# Mutating a minibinder against an acyl carrier protein

The target is an acyl carrier protein from Streptosporangiales.

Target sequence: MAEPRLTYEELAEIVARCTGVTVEPAALEPPTVRFEELDVDSLGVLSIVAELERRHRLVLGPDAEDTTTPRELLNLVNDLAANGE

Starting binder sequence: PSLDIRGMTLKELKAEFRKFYEENPGLSPDELVEQFARIVFEGKDATEPERAALREFLRAAVAEFRAAQ

Predicted complex (target, then binder):
């Protein structure tokens, strides 16, 4: 049974839903692209984190709040999902 | 007063809220959250998910501040 994991496609949908910013999934993939460069501020990140916690049944906490890139956040979610037994 | 959160980290936002909490000892947790949220939203046209998330963040912060007392 495959465990659920966050994709860049899903993350782009959540970004648009939470912040109103429309981004292509591919625009989120580079390790150097920051939320700030996408017009997603701290409040936007906070709302994205809350939605990810709800959707994936996780507690992301301060580590997620401190992420600056979408890749960082995606990796954090997927790492926790893999370790959440 | 208003607060411009552009360029502000969540750590910095929480620190501003702690100052507000300390300056307003007569306010209830709900009043603290609502009044500070209002200050933030005057500076930003936030989406409904962003508004809900901020309120949850501030509620957690008040609980944290009171537990440290």
């Amino acid at each position: 049974m495959a465990e659920p994991r966050l994709t860049y496609e899903e993350l782009a949908e959540i970004v648009a839903r939470c912040t109103g910013v429309t981004v292509e999934p591919a625009a989120l993939e580079p390790p150097t692209v920051r939320f700030e460069e996408l017009d997603v501020d701290s409040l936007g990140v906070l709302s994205i984190v809350a939605e990810l916690e709800r959707r994936h049944r996780l507690v992301l906490g301060p580590d997620a709040e401190d992420t600056t890139t979408p890749r960082e956040l995606l990796n954090l979610v997927n790492d926790l999902a893999a370790n959440g037994e | 007063p208003s607060l411009d959160i552009r360029g502000m980290t969540l750590k910095e936002l929480k620190a501003e809220f702690r100052k507000f909490y300390e300056e307003n000892p007569g306010l209830s947790p709900d009043e603290l959250v609502e009044q500070f949220a209002r200050i933030v939203f005057e500076g930003k046209d936030a989406t409904e998910p962003e508004r809900a998330a901020l309120r949850e963040f501030l509620r957690a912060a008040v609980a944290e501040f009171r537990a440290a007392q």

All structures and outcomes described here are computational predictions, not measurements.

## Round 1: Glu50Leu and Leu54Thr

Together, Glu50Leu and Leu54Thr in the binder's third helix are expected to reduce affinity greatly. Leu50 removes a negative charge near target Asp41 but gives up contact with Gly44, while Thr54 meets target Leu46 instead of Leu43. The binder shifts, losing its Lys44 salt bridge to target Asp41 and hydrogen bonds to target Ser42 and Cys18. Neither mutation can be blamed alone, and the starting design remains the parent sequence.

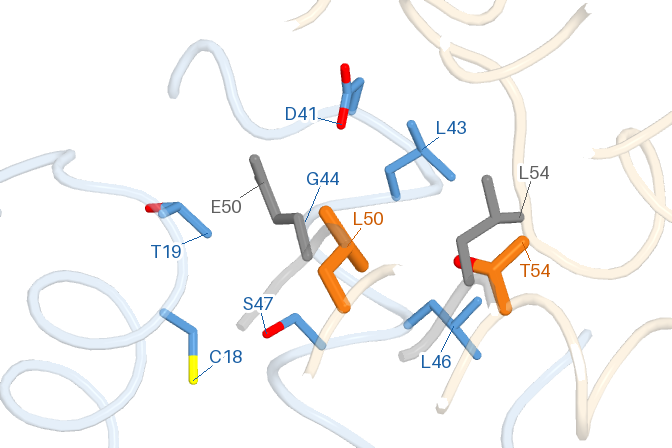
Glu50Leu and Leu54Thr, with old side chains in gray, new ones in orange and target residues, including Asp41, Leu43 and Leu46, in blue. Each close-up shows one of several predicted models, with close polar atoms joined by dashes; some don't hold up in repeat predictions, and the text doesn't count them.

## Round 2: Glu50Tyr

Glu50Tyr is predicted to be harmless. Tyrosine keeps glutamate's contacts with target Leu43 and Gly44 and replaces the charge repulsion at Asp41 with a hydrogen bond. Losses elsewhere, including the bond from binder Met8 to target Ser42, may cancel that benefit. Only improvements are carried forward, so Glu50 stays.

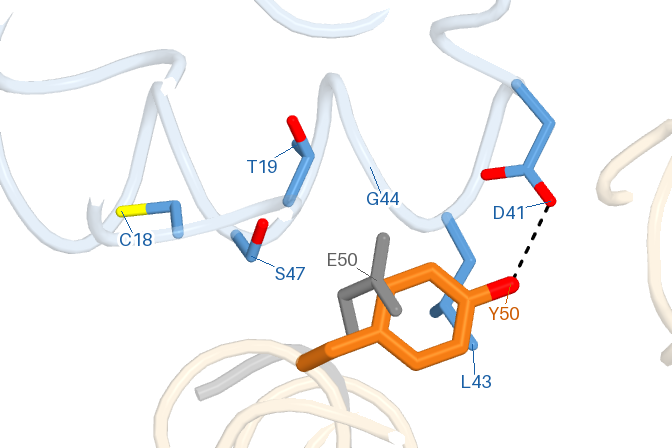
Glu50Tyr beside target Asp41, Leu43 and Gly44.

## Round 3: Phe41Met

Phe41Met, in the second helix, is expected to enhance affinity. Both side chains only graze target Leu43, but binder Ile5 now rests against target Asp41 and Ser42 and makes a backbone hydrogen bond to the serine. The flexible methionine may help indirectly, by letting the N-terminal loop settle. Met41 enters the parent sequence.

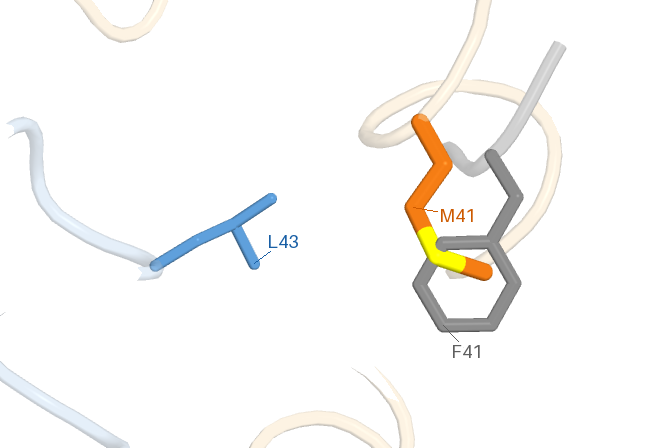
Phe41Met near target Leu43.

## Round 4: Glu42Ala

Predicted affinity is essentially unchanged by Glu42Ala. Neither residue makes lasting contact with the target from this loop position, and the parent sequence keeps Glu42.

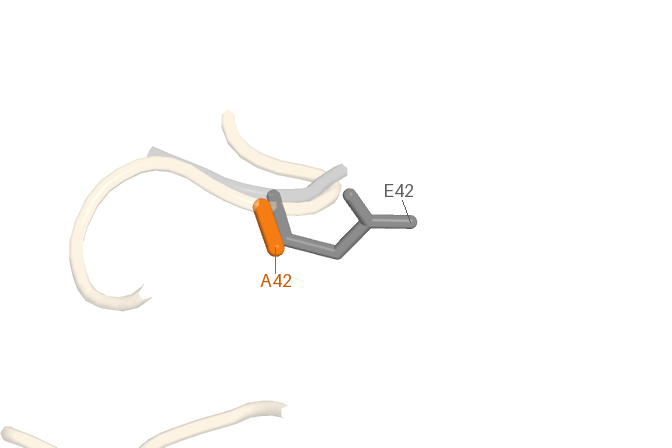
Glu42Ala, with no target residue close enough to show.

## Round 5: Ile5Gln and Glu50Asn

With Ile5Gln and Glu50Asn, the design is much less likely to bind, by the model. Gln5 hydrogen-bonds to target Ser42 but loses isoleucine's packing along Asp41 to Leu43. Asn50 bonds to target Ser47 instead of the Gly44 backbone. The new polar contacts apparently cannot replace the old fit, though the two effects cannot be separated.

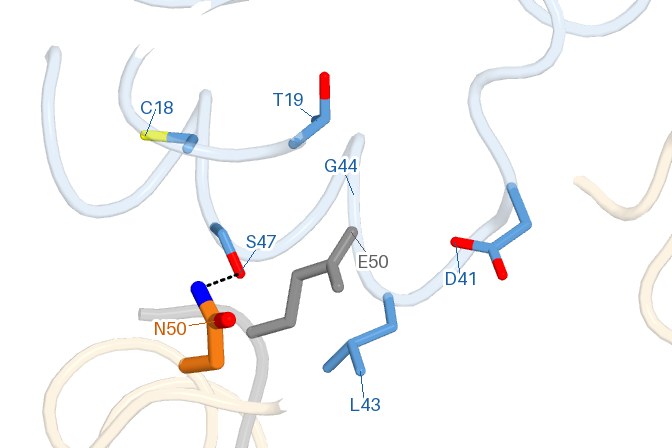
Glu50Asn among target Leu43, Gly44 and Ser47.

## Round 6: Thr9Arg

Thr9Arg, just before the first helix, is predicted to be harmful. Either residue merely brushes the target, and arginine forms no salt bridge with nearby target Asp66. Binder Ile5 loses its hold on target Asp41 and Ser42, suggesting a disturbed loop.

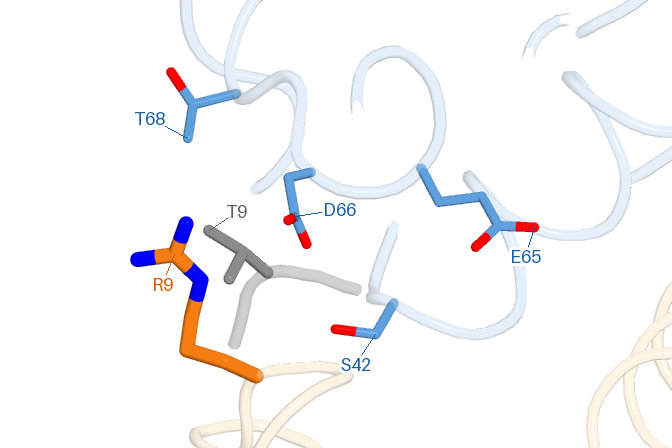
Thr9Arg near target Ser42, Glu65, Asp66 and Thr68.

## Round 7: Ile5His and Lys11Asn

Combining Ile5His with Lys11Asn is expected to reduce affinity. Histidine scarcely reaches the surface that isoleucine covers. In the first helix, Asn11 loses lysine's packing and backbone hydrogen bond with target Glu65, and the salt bridge from binder Lys14 to that glutamate also disappears. Either mutation could be responsible.

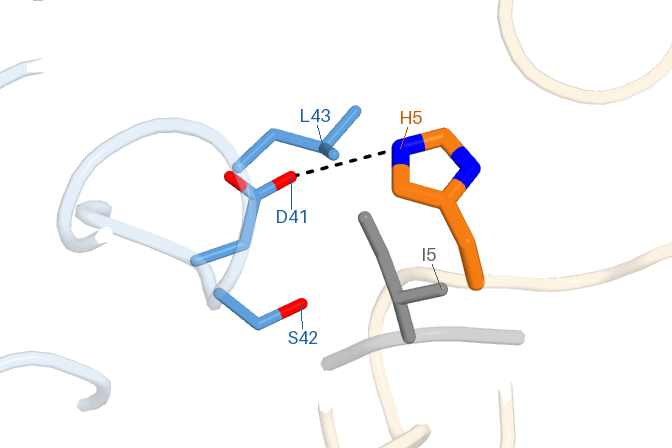
Ile5His beside target Asp41, Ser42 and Leu43.

## Round 8: Pro49Lys

By the model, Pro49Lys makes binding far less likely. Proline, early in the third helix, lies against target Cys18. Lysine instead pairs with target Glu65 and Asp66 as the binder docks differently. These salt bridges seem a poor exchange for the original arrangement.

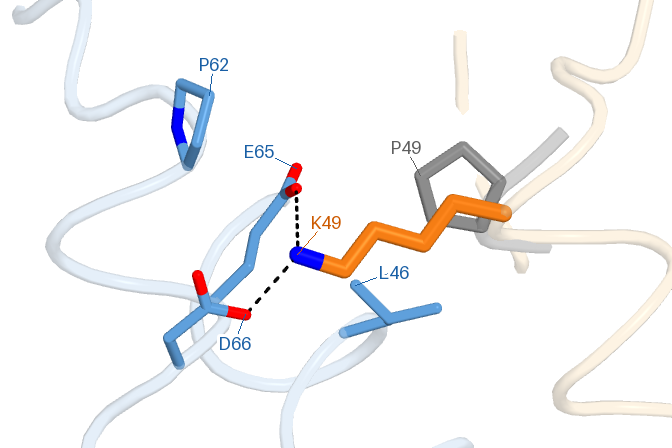
Pro49Lys near target Leu46, Glu65 and Asp66, with the old binder overlaid on the new pose.

## Round 9: Lys11Glu and Glu50Gln

The pair Lys11Glu and Glu50Gln is predicted to be harmful. Glu11 loses contact with target Glu65, plausibly through repulsion. Gln50 removes the like charge near target Asp41 and still touches Leu43, but lets go of Gly44. Binder Ile5 also loses contacts, so no single cause stands out.

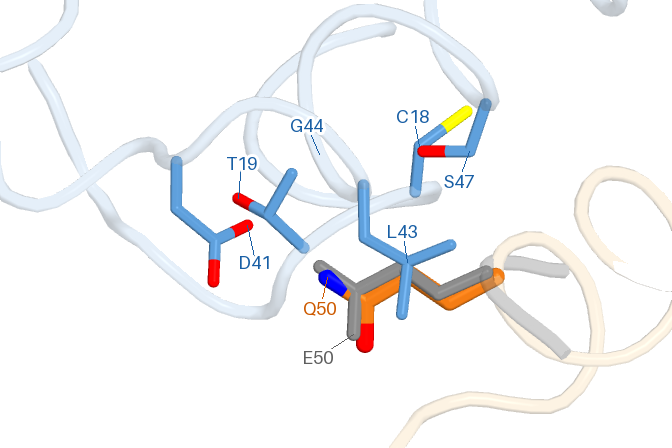
Glu50Gln near target Asp41, Leu43 and Gly44.

## Round 10: Glu50Asp

Glu50Asp is expected to reduce affinity sharply. Aspartate, one methylene shorter, hydrogen-bonds to target Ser47 and abandons Leu43 and Gly44. Binder Thr47 also loses its bond to the target Cys18 backbone. Since the charge is unchanged and tyrosine is tolerated, reaching Gly44 appears to matter more than charge.

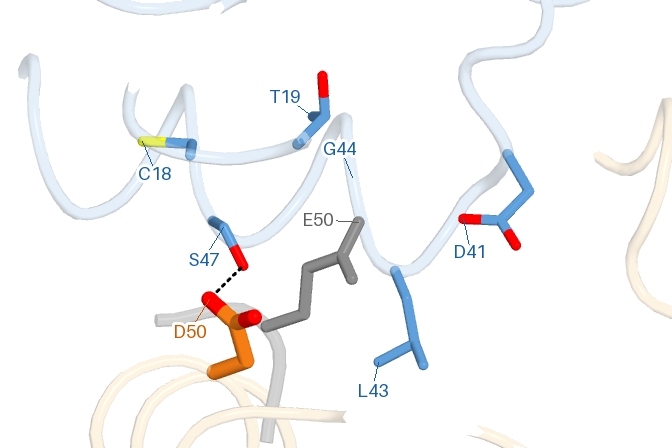
Glu50Asp with target Leu43, Gly44 and Ser47.

## Round 11: Ile5Ser and Leu10Tyr

A design carrying Ile5Ser and Leu10Tyr is much less likely to bind, by the model. Ser5 keeps the backbone bond to target Ser42 but none of isoleucine's packing. Tyr10, in the first helix, trades target Ser42 and Val45 for Val49 and Ala64, and binder residues 10 and 11 lose their backbone bonds to target Glu65. Lost packing and excess bulk may both contribute.

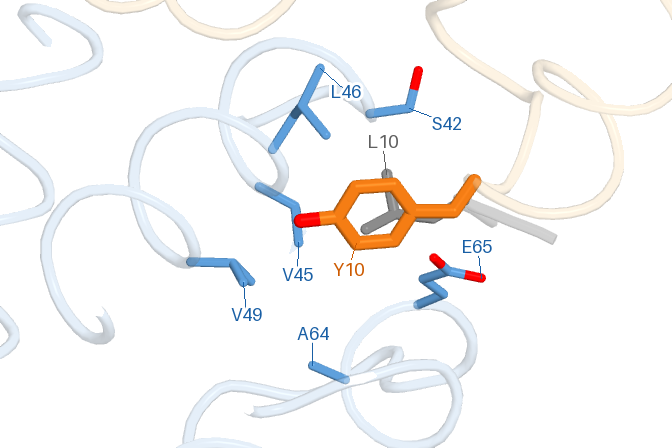
Leu10Tyr among target Val45, Leu46, Val49 and Glu65.

## Round 12: Ala53Phe

Ala53Phe, in the third helix, is predicted to be very harmful. Alanine's methyl group sits against target Leu46 and Ser47, whereas the ring leaves Leu46 and reaches Ala50. Binder Val40, Glu50 and Leu54 also lose contacts, as though the ring props the surfaces apart.

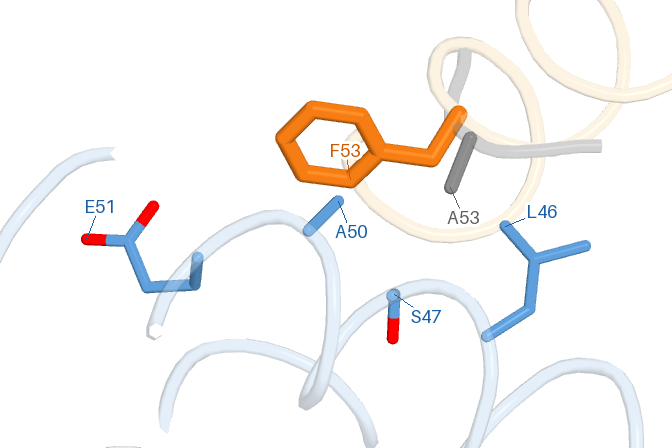
Ala53Phe against target Leu46, Ser47 and Ala50.

## Round 13: Ser2Gly

The model finds Ser2Gly harmless. Neither residue engages the target from this spot near the N-terminus, and Ser2 is retained.

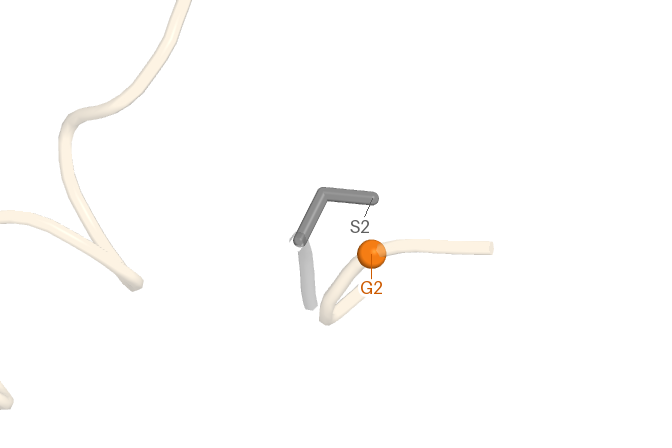
Ser2Gly, with no target residue near enough to draw.

## Round 14: Ala53Glu

A large reduction in affinity is expected from Ala53Glu. The model cannot place this binder reliably, so its contacts are unknown. A larger, charged side chain probably fits poorly where alanine meets target Leu46 and Ser47.

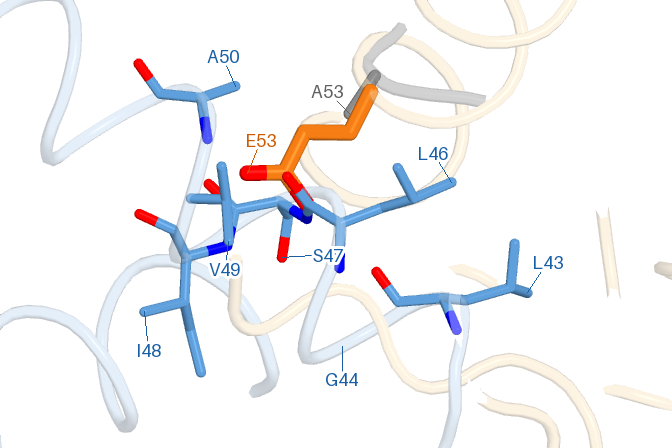
Ala53Glu overlaid on the earlier design's pose, near target Leu46, Ser47 and Ala50.

## Round 15: Glu56Asp

Glu56Asp is predicted to be neutral. Although it lies in the third helix, neither acid touches the target consistently, and the parent sequence is unchanged.

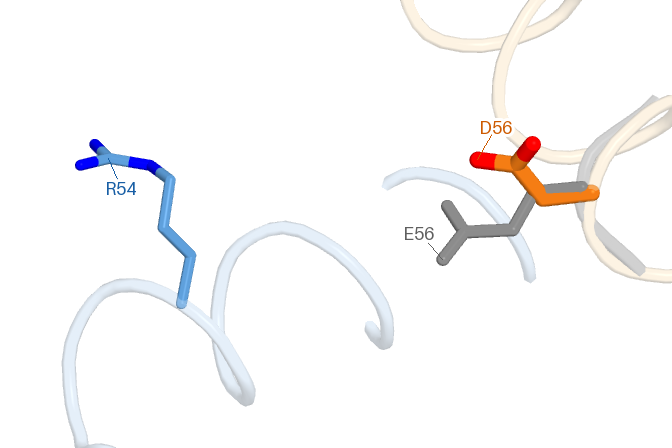
Glu56Asp with target Arg54.

## Round 16: Gly7Asp

Gly7Asp makes binding less likely, by the model. This loop glycine only skims target Glu36, and aspartate makes no lasting contact. However, backbone bonds from binder Ile5 to target Ser42 and from binder Leu10 to target Glu65 disappear. Glycine may permit a loop shape that supports both neighbors.

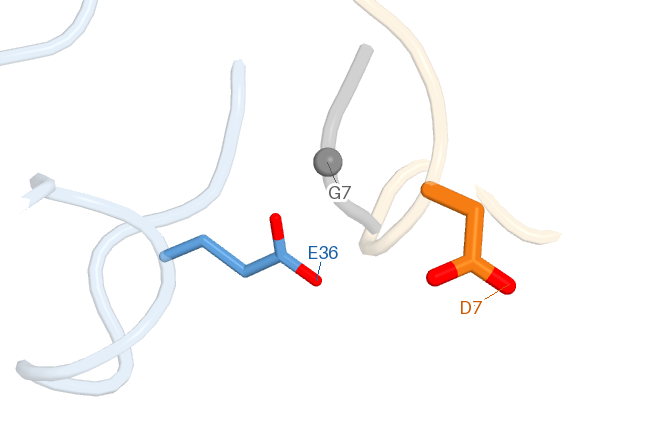
Gly7Asp near target Glu36.

## Round 17: Leu10Arg

Leu10Arg is expected to reduce affinity greatly. Arginine keeps the backbone bond to target Glu65 and adds a hydrogen bond to the Ala64 backbone, but, like tyrosine, it leaves Ser42 and Val45. A compact hydrophobic side chain seems better suited to this largely nonpolar patch.

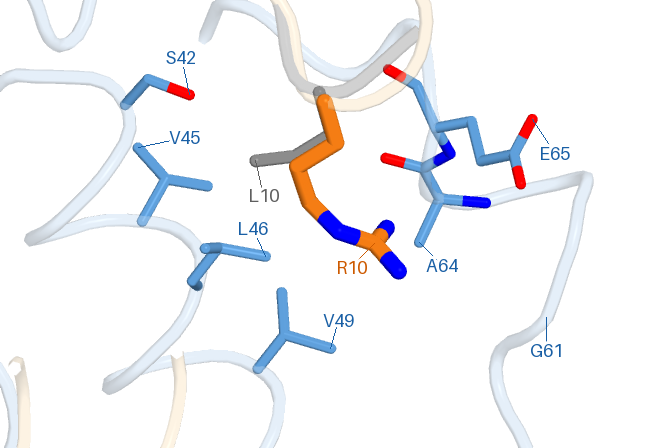
Leu10Arg among target Ser42, Val45, Ala64 and Glu65.

## Round 18: Ala53Met

Ala53Met is predicted to be strongly harmful. Methionine keeps alanine's contacts with target Leu46 and Ser47 and adds Ala50, so the contacts alone do not explain the result. Taken with phenylalanine and glutamate, it suggests that the site has little room.

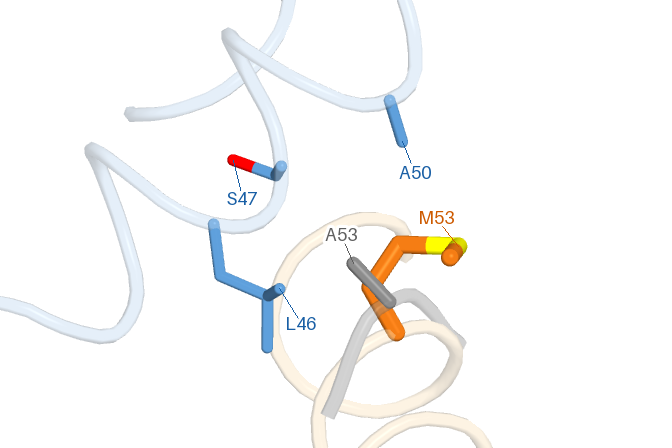
Ala53Met against target Leu46, Ser47 and Ala50.

## Round 19: Pro1Ser and Ala15Gly

Pro1Ser at the N-terminus and Ala15Gly in the first helix are together predicted to be helpful. Neither position has a persistent target contact before or after, which leaves the gain unexplained and each mutation's share unknown. Both enter the parent sequence.

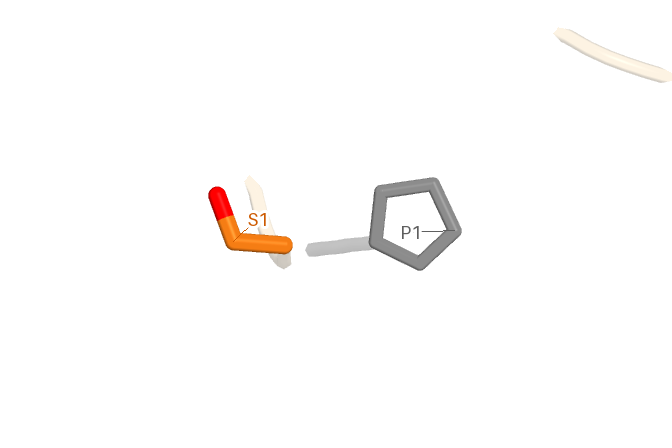
Pro1Ser, with no target residue close enough to appear.

## The resulting design

The best design carries Pro1Ser, Ala15Gly and Phe41Met. By the model, it is far more likely to bind than the starting design, and its interface is predicted with confidence.

Final binder sequence: SSLDIRGMTLKELKGEFRKFYEENPGLSPDELVEQFARIVMEGKDATEPERAALREFLRAAVAEFRAAQ

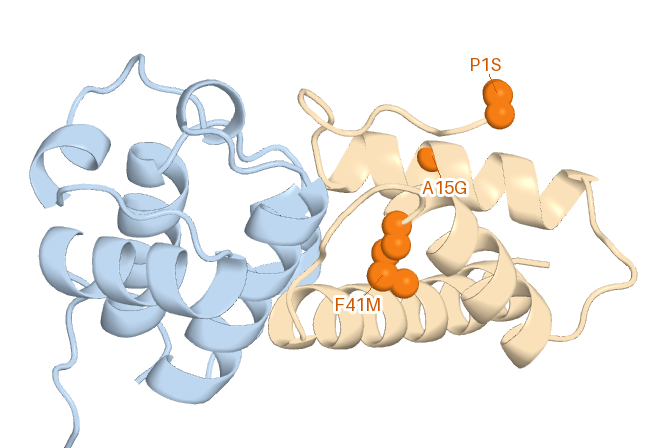
The final complex, with the target in pale blue, the binder in pale orange and the side chains that differ from the start as orange spheres.

## What the target wants from a binder

The predictions favor hydrophobic cover for target Leu43, Val45 and Leu46, supplied by binder Ile5, Leu10, Val40, Leu54 and Phe57. Branched aliphatic side chains appear best among those tried at binder positions 5 and 10, although position 5 is never mutated alone. Alanine is favored at 53, proline at 49 against target Cys18, glycine at 7, and methionine over phenylalanine at 41.

Polar contacts surround this core. Target Glu65 bonds to the backbones of binder Leu10 and Lys11 and pairs with binder Lys14. Binder Lys44 pairs with target Asp41, while binder Met8 and Thr47 hydrogen-bond to target Ser42 and Cys18, respectively. Binder position 50 does best with a side chain that reaches both Leu43 and Gly44 of the target, as glutamate and tyrosine do.

The predictions argue against enlarging binder residue 53, shortening residue 50, or placing arginine at 9 or 10 or lysine at 49. They generally favor preserving the close fit over trading it for a new hydrogen bond or salt bridge.